Target, an RNA-binding domain-containing protein from Pyrobaculum: MRVEAVVEVRLTEDKNKVLKALENVFTPTSIEERRGDTGVVLVATCDGSECLEKMRGAIWRQGIQDAARGVISRGIVGEDTVVFSINKQAAYVGVVSFVTEPGESPLGPITFTVRTRDVRQFLDWLAPRTYRGKVYYQAPPPD

Starting nanobody: DVQLVESGGGLVQPGGSLRLSCAASESISKYPVMAWYRQGPGEQRELVAVILHDDSTSYADSVKGRFTISRDNAKNMVYLLMSNLRPEDTAVYYCNRPWGDPWGQGTQVTVSS

Co-folded model of the target and the binder:
Amino acid sequence: MRVEAVVEVRLTEDKNKVLKALENVFTPTSIEERRGDTGVVLVATCDGSECLEKMRGAIWRQGIQDAARGVISRGIVGEDTVVFSINKQAAYVGVVSFVTEPGESPLGPITFTVRTRDVRQFLDWLAPRTYRGKVYYQAPPPD
Amino acid sequence: DVQLVESGGGLVQPGGSLRLSCAASESISKYPVMAWYRQGPGEQRELVAVILHDDSTSYADSVKGRFTISRDNAKNMVYLLMSNLRPEDTAVYYCNRPWGDPWGQGTQVTVSS
Repeated sequence: MRVEAVVEVRLTEDKNKVLKALENVFTPTSIEERRGDTGVVLVATCDGSECLEKMRGAIWRQGIQDAARGVISRGIVGEDTVVFSINKQAAYVGVVSFVTEPGESPLGPITFTVRTRDVRQFLDWLAPRTYRGKVYYQAPPPD
Repeated sequence: DVQLVESGGGLVQPGGSLRLSCAASESISKYPVMAWYRQGPGEQRELVAVILHDDSTSYADSVKGRFTISRDNAKNMVYLLMSNLRPEDTAVYYCNRPWGDPWGQGTQVTVSS
């Protein structure tokens, strides 16, 4: 499993706060900067499911597994790729809030691209279905 | 906000080809993920193809092997080459970043004899 997180740092933003938002939900092993006309883009990468343990913890603590599953499933592309986005300002305070409509996040979201051999197992691990607010199946970490 | 303008749609016979274009109002070179979506009559908008920062691509199963996403950062363009078109490919096609600028107008593709 390989995970990439992309987030813009607008000229009006504090880069350290954007980094904090990213690190509240993701554990990168590498962060690169790409310069743009209006600021920079941080491209953070990591291999393995442990990259998203913080995000998984936040999803489960918030009790939003069914909602997260619904949003993330719409970002499935083929058999091996999932793309989804979260609110950057919410992430700064340790909250996962999914972006579900274009333009919803005016300062730009944090966008995740997950490459994995089994997208269903990834989804079942990160955001399992619940029944009456309880998780009844805990999938093993994806590769 | 990035403004996205789709073009290149039209009426085509089954088995035909079209190339869709997406012009962006500002540089897309800093945005490592671009995508094409489509929405058929009475259907939900479907993610069709994605191109990643390293130019690797992924496709929905319904179009795999027939559609090709590409981009030209120098021209500020994203493309969708569609070949071997089928009636079920009839839809309005949209380009966007997955975290989404406002949707453009889209471009209509109609596949019929």

Residues are numbered sequentially along each chain, without an antibody numbering scheme. The nanobody began against the target's strands and neighbouring loops. CDR1 lay by target Val6, Glu8 and Val41, CDR2 by Glu4, Thr81, Thr113 and Arg115, and CDR3 by Val83, Pro109 and Thr111. Framework residues reached target Gly75, Val77 and Pro102. All structures and binding effects here were computed, and none was measured.

Each mutant was built from and compared with the incumbent, the best design up to that point.

## Lys30→Leu

Lys30, in the binder's CDR1, formed a salt bridge with target Glu8, hydrogen-bonded to Thr38 and rested on Val41. With leucine there, the mutant was neither a better nor a poorer predicted binder, and the incumbent stayed. Leu30 lay against target Arg34, Arg35 and Gly36, packing that may have offset the lost polar bonds.

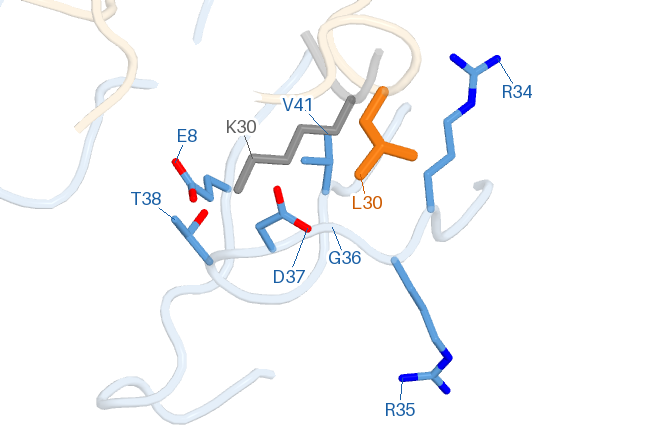
Lys30→Leu near target Glu8, Arg34, Gly36 and Val41, with the old side chain gray, the new one orange and target residues blue. Here and below, any dashes link polar atoms that lie close in one sampled model; some don't hold up in repeat predictions, and the text doesn't count them.

## Gly100→Pro

Binder Gly100, in CDR3, only grazed target Pro102 and Gly103. The proline mutant was a much poorer predicted binder and could not be placed reliably on the target. Proline restricts the backbone, so it may have ruled out a loop shape that glycine allowed.

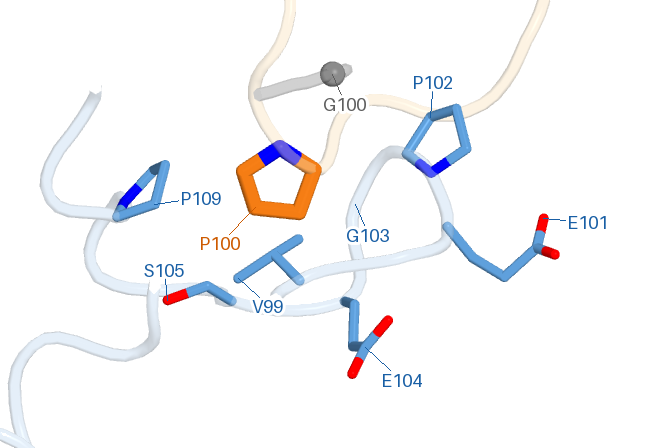
Gly100→Pro laid onto the earlier design's pose, near target Pro102 and Gly103.

## Asp101→Gln

The next CDR3 residue, Asp101, also made only glancing contact with target Pro102 and Gly103. Glutamine gave a comparable predicted binder and was not kept. It remained just as peripheral, which may explain the tolerance, although binder Asp1 gained a salt bridge with target Arg10.

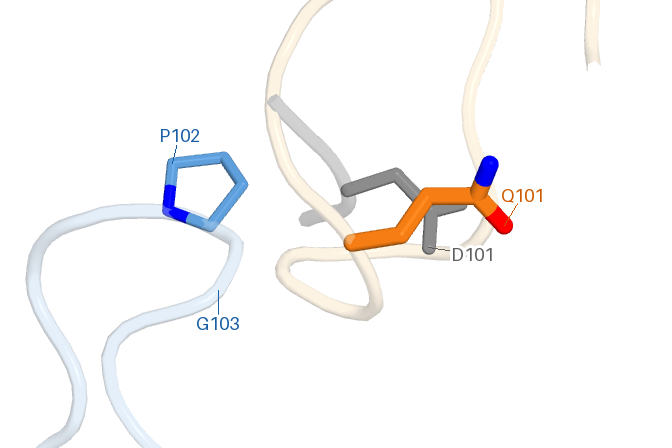
Asp101→Gln beside target Pro102 and Gly103.

## Val50→Phe

In CDR2, Val50 lightly brushed target Val77 and Val83. Replacing it with phenylalanine made a poorer predicted binder, with no dependable binding position. Although these neighbours are hydrophobic, the space probably could not take an aromatic ring.

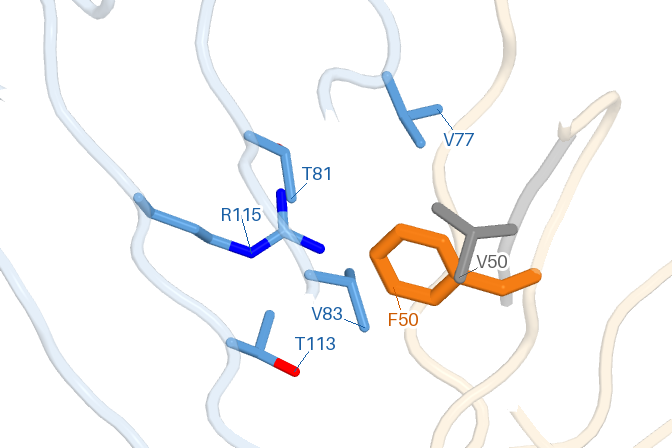
Val50→Phe near target Val77 and Val83.

## Asn96→Asp

Asn96, at the base of the binder's CDR3, had no consistent contact with the target. The aspartate mutant proved a far poorer predicted binder, and its placement was uncertain. No lost contact explains this. A charge in a sheltered position may have disturbed the loop's support.

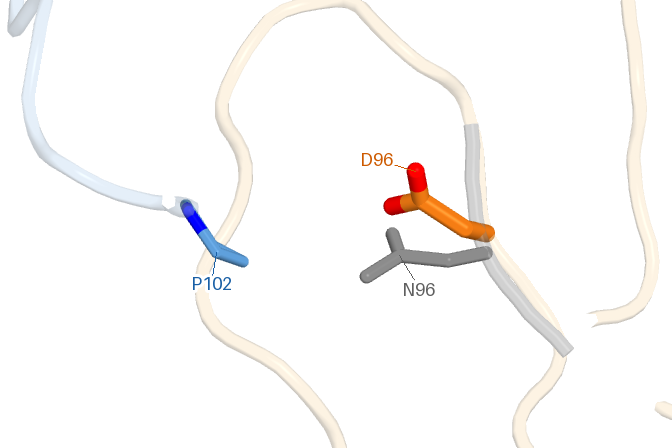
Asn96→Asp with target Pro102.

## Trp99→Glu

CDR3's Trp99 lay against target Pro109 and Thr111. Glutamate in its place yielded a poorer predicted binder that settled into no clear pose. A small charged side chain presumably could not replace the broad nonpolar surface of the indole ring.

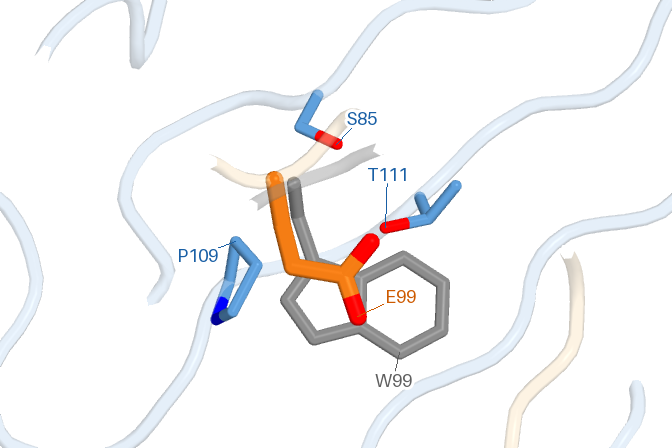
Trp99→Glu near target Ser85, Pro109 and Thr111.

## Ser58→Asp

Ser58, in CDR2, touched target Val77 and Thr81 and hydrogen-bonded to Thr81 and Arg115. The aspartate version was a much poorer predicted binder, without a credible docking position. Target Arg115 might have welcomed an acid, but target Asp80 was also nearby and may have repelled it.

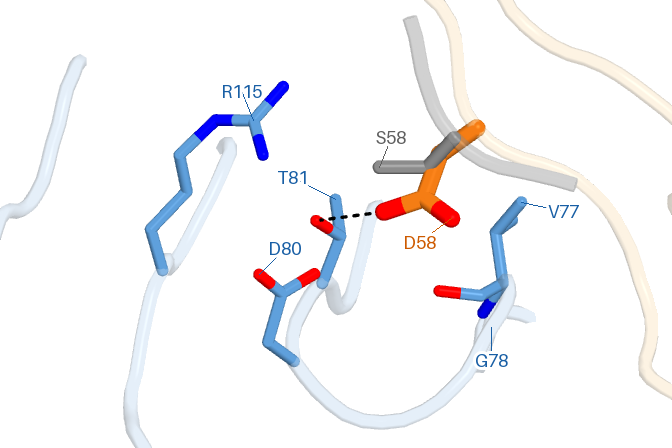
Ser58→Asp among target Val77, Asp80, Thr81 and Arg115.

## Ser58→Leu

Leucine was tried at the same serine, with its hydrogen bonds to target Thr81 and Arg115. This mutant too was a far poorer predicted binder with an unresolved pose. Leucine's branched, nonpolar side chain probably suited this partly polar spot badly.

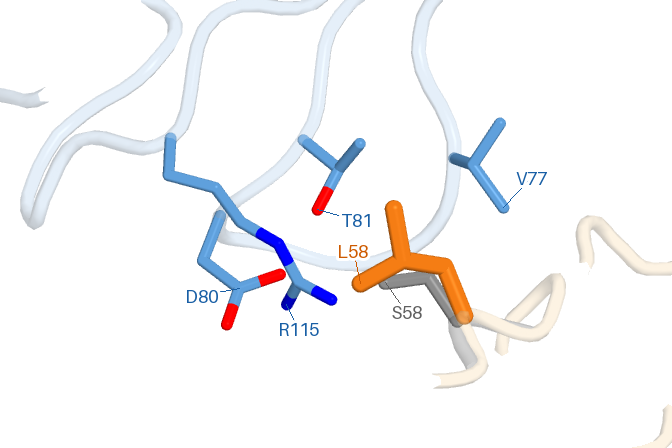
Ser58→Leu laid onto the earlier design's pose, near target Val77, Thr81 and Arg115.

## Lys30→Ile

Isoleucine replaced the CDR1 lysine that contacted target Glu8, Thr38 and Val41. The result was about as good a predicted binder as the incumbent, which stayed. Ile30 leaned on target Gly36 and Val41. With two aliphatic replacements tolerated, the lysine's salt bridge appeared dispensable.

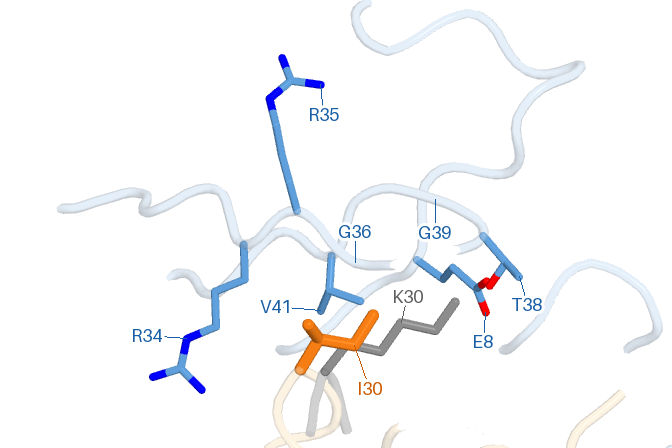
Lys30→Ile near target Glu8, Gly36 and Val41.

## Pro98→Val

Pro98, in the binder's CDR3, rested on target Val83. The valine mutant was a much better predicted binder and became the incumbent. Val98 packed against target Val83, Phe84 and Thr111, and its backbone hydrogen-bonded to Ser85 and Thr111. Unlike proline, valine has a backbone NH to donate and favors an extended conformation, which probably helped CDR3 fit against the strands.

Elsewhere, binder Tyr31 gained a hydrogen bond to target Glu8, and binder Asp1 a salt bridge with Arg10. Binder Asp61 moved away from the like charge of target Glu79, although binder Glu26 drew near Asp37 and binder Ser58 stopped packing on Thr81.

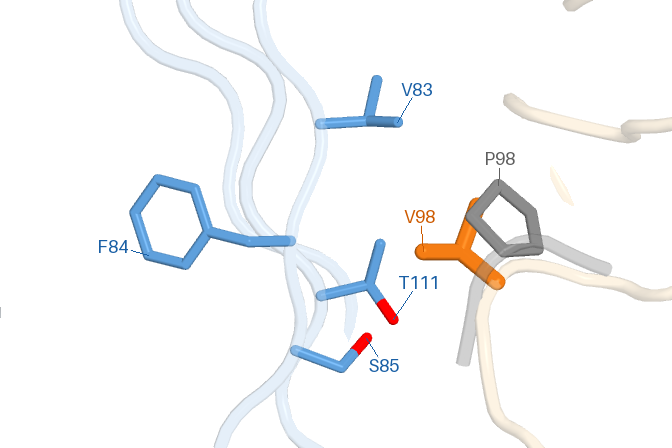
Pro98→Val with target Val83, Phe84, Ser85 and Thr111.

## Leu52→Phe

In the new incumbent, CDR2's Leu52 lay on target Thr113 and Arg115. Phenylalanine made a far poorer predicted binder. The ring touched the same two residues, and binder Gln44 gained a hydrogen bond to target Arg74. However, binder Ser29 lost its backbone hydrogen bond to target Arg34, and binder Val50 came off Val83. The added bulk may have shifted the whole nanobody.

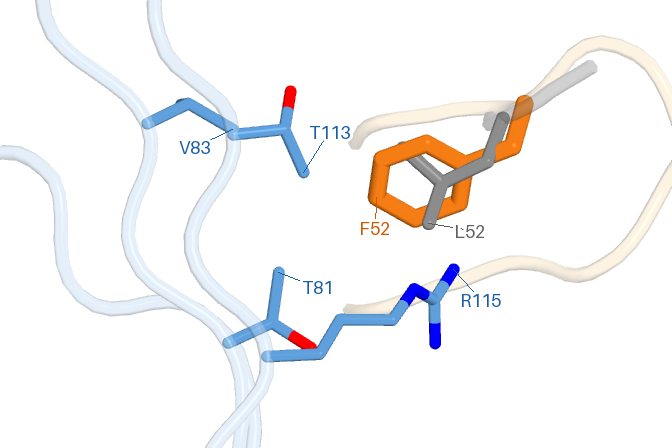
Leu52→Phe near target Thr113 and Arg115.

## His53→Ser

His53, in CDR2, hydrogen-bonded to target Glu4. With serine, the mutant was a better predicted binder and took over as the incumbent, carrying Val98 with it. Ser53 bonded to the same glutamate, so the contacts did not explain the gain. Perhaps a small hydroxyl made that bond with less crowding than an imidazole.

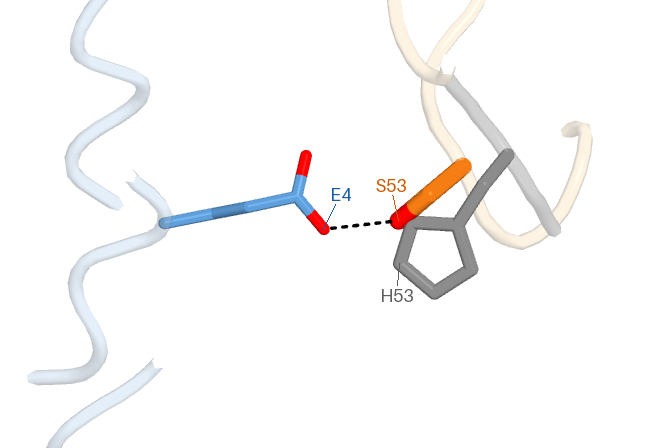
His53→Ser beside target Glu4.

## Ser29→Lys

CDR1's Ser29 made a backbone hydrogen bond with target Arg34. The lysine mutant was an equivalent predicted binder and was not adopted. The bond survived, as might be expected for a main-chain contact, though binder Val50 lost its packing on target Val83.

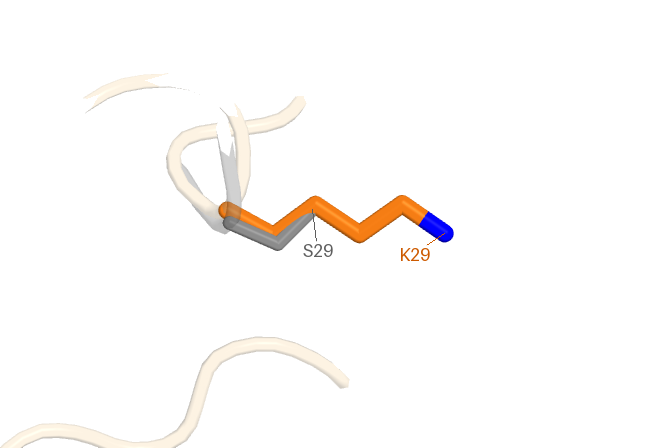
Ser29→Lys, with no target residue close enough to be drawn.

## Tyr31→Lys

Tyr31, in CDR1, hydrogen-bonded to target Glu8 and packed against Glu8 and Val41. Lysine here produced a much poorer predicted binder. It formed a salt bridge with Glu8 but also approached the positive charge of target Arg10. Neighbouring contacts rearranged, with binder Lys30 leaving target Val41 and binder Pro32 moving from Val43 to Val41. The new ion pair apparently could not make up for the ring's packing.

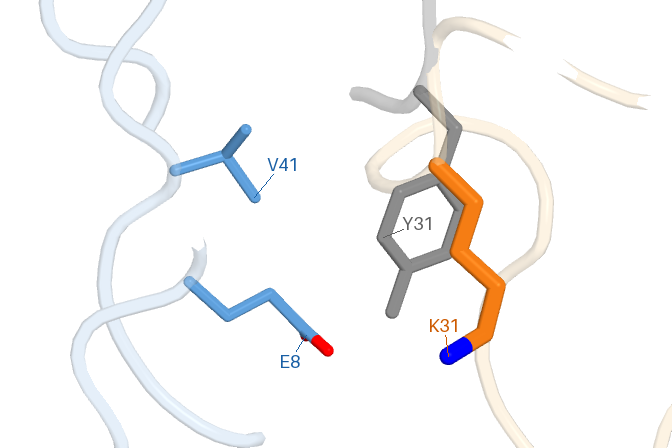
Tyr31→Lys near target Glu8 and Val41.

## Ser58→Arg

By this stage, binder Ser58 simply rested on target Val77. The arginine mutant came out level with the incumbent as a predicted binder, and serine stayed. Arg58 packed on target Val77 and Thr81, hydrogen-bonded to Thr81 and formed a salt bridge with Asp80. Those gains may have been cancelled by its closeness to target Arg115 and by lost packing at binder Val50 and Leu52.

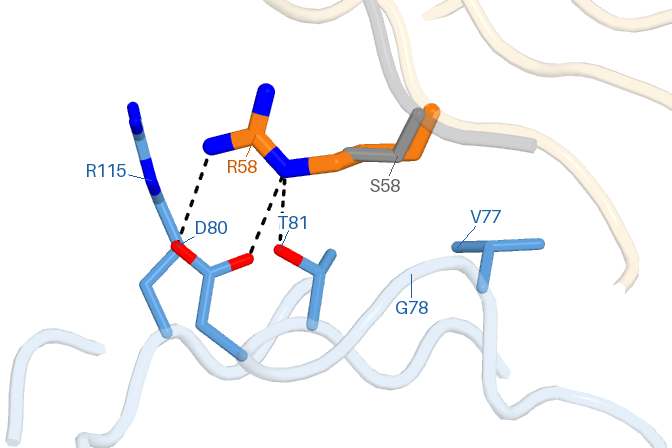
Ser58→Arg among target Val77, Asp80, Thr81 and Arg115.

## Ser58→Tyr

Tyrosine was next to replace the serine on target Val77. It gave a far poorer predicted binder with no trustworthy pose. Size alone could not account for this, since arginine had been tolerated. A long, flexible chain may reach polar partners here where a rigid ring or a branched side chain cannot fit.

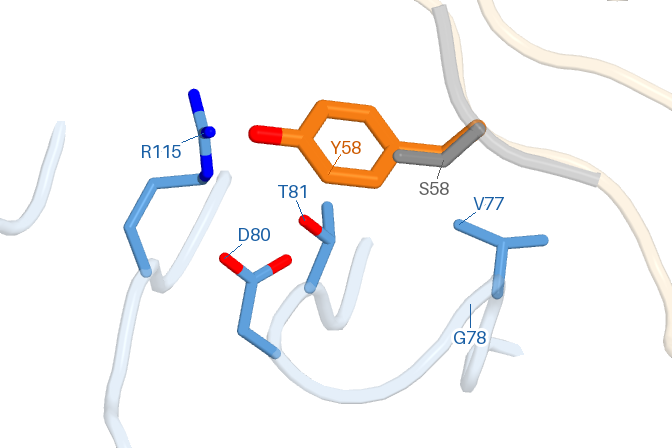
Ser58→Tyr laid onto the earlier design's pose, near target Val77, Asp80 and Arg115.

## Asp101→Gly

In this incumbent, binder Asp101 hydrogen-bonded to the backbone of target Gly103, Glu104 and Ser105, and packed on Gly103 and Ser105. The glycine mutant was a much poorer predicted binder. Gly101 merely skimmed target Pro102, and binder Trp99 lost contact with target Glu101. The aspartate had probably become an anchor for this loop, a role it lacked when glutamine was tolerated in the starting design.

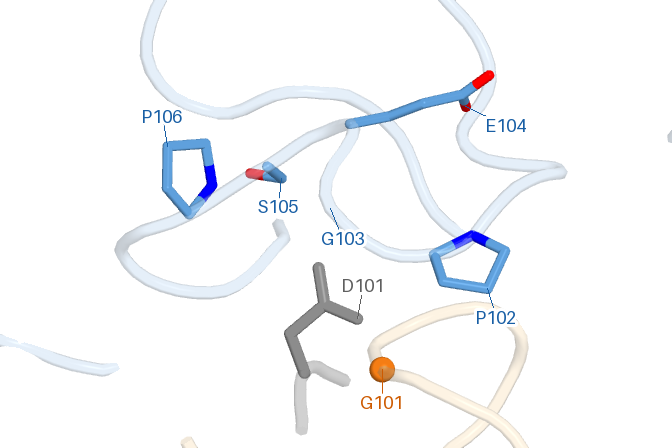
Asp101→Gly beside the target loop from Pro102 to Pro106.

## Asp101→Val

Valine then replaced the same aspartate and its grip on target Gly103, Glu104 and Ser105. A far poorer predicted binder resulted. Binder Val101 hardly reached target Pro102, and binder Tyr31 lost its hold on target Glu8. As with glycine, binder Lys30 regained its salt bridge with Glu8, to no avail. Both results suggested that the loop needed a hydrogen-bond acceptor, which nonpolar bulk could not supply.

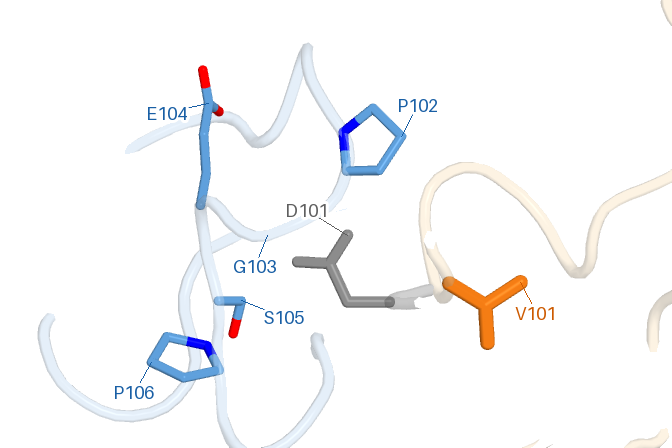
Asp101→Val beside target Gly103, Glu104 and Ser105.

## The resulting design

The best design overall carried His53→Ser/Pro98→Val. It was a much better predicted binder than the starting nanobody, and its interface was modelled with confidence.

Final sequence: DVQLVESGGGLVQPGGSLRLSCAASESISKYPVMAWYRQGPGEQRELVAVILSDDSTSYADSVKGRFTISRDNAKNMVYLLMSNLRPEDTAVYYCNRVWGDPWGQGTQVTVSS

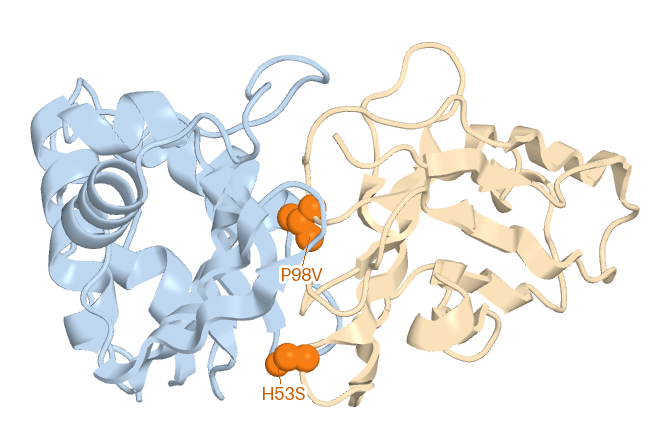
The whole final complex, with the target pale blue, the binder pale orange and the side chains that differ from the start as orange spheres.

## What the predictions favor

The predictions favored a CDR3 fitted closely to the target's strands and adjacent loop. Binder position 98 did best with valine, which packed on target Val83, Phe84 and Thr111 and left its backbone free to hydrogen-bond. Around it, the models preferred neutral Asn96, aromatic Trp99 and flexible Gly100, with Asp101 accepting hydrogen bonds from the target's Gly103–Ser105 backbone.

In CDR1, they favored Tyr31 over target Glu8 and Val41, while binder positions 29 and 30 tolerated the replacements tried. In CDR2, they favored aliphatic Val50 against target Val77 and Val83, Leu52 against Thr113 and Arg115, and a small hydrogen-bond donor at 53 facing Glu4. Binder position 58 accepted serine or arginine.

The computed results argued against phenylalanine at binder positions 50 and 52, acids at 58, 96 and 99, leucine or tyrosine at 58, proline at 98 or 100, lysine at 31, and glycine or valine at 101. New salt bridges did not by themselves improve predicted binding, and the largest gain came with closer packing and backbone hydrogen bonds.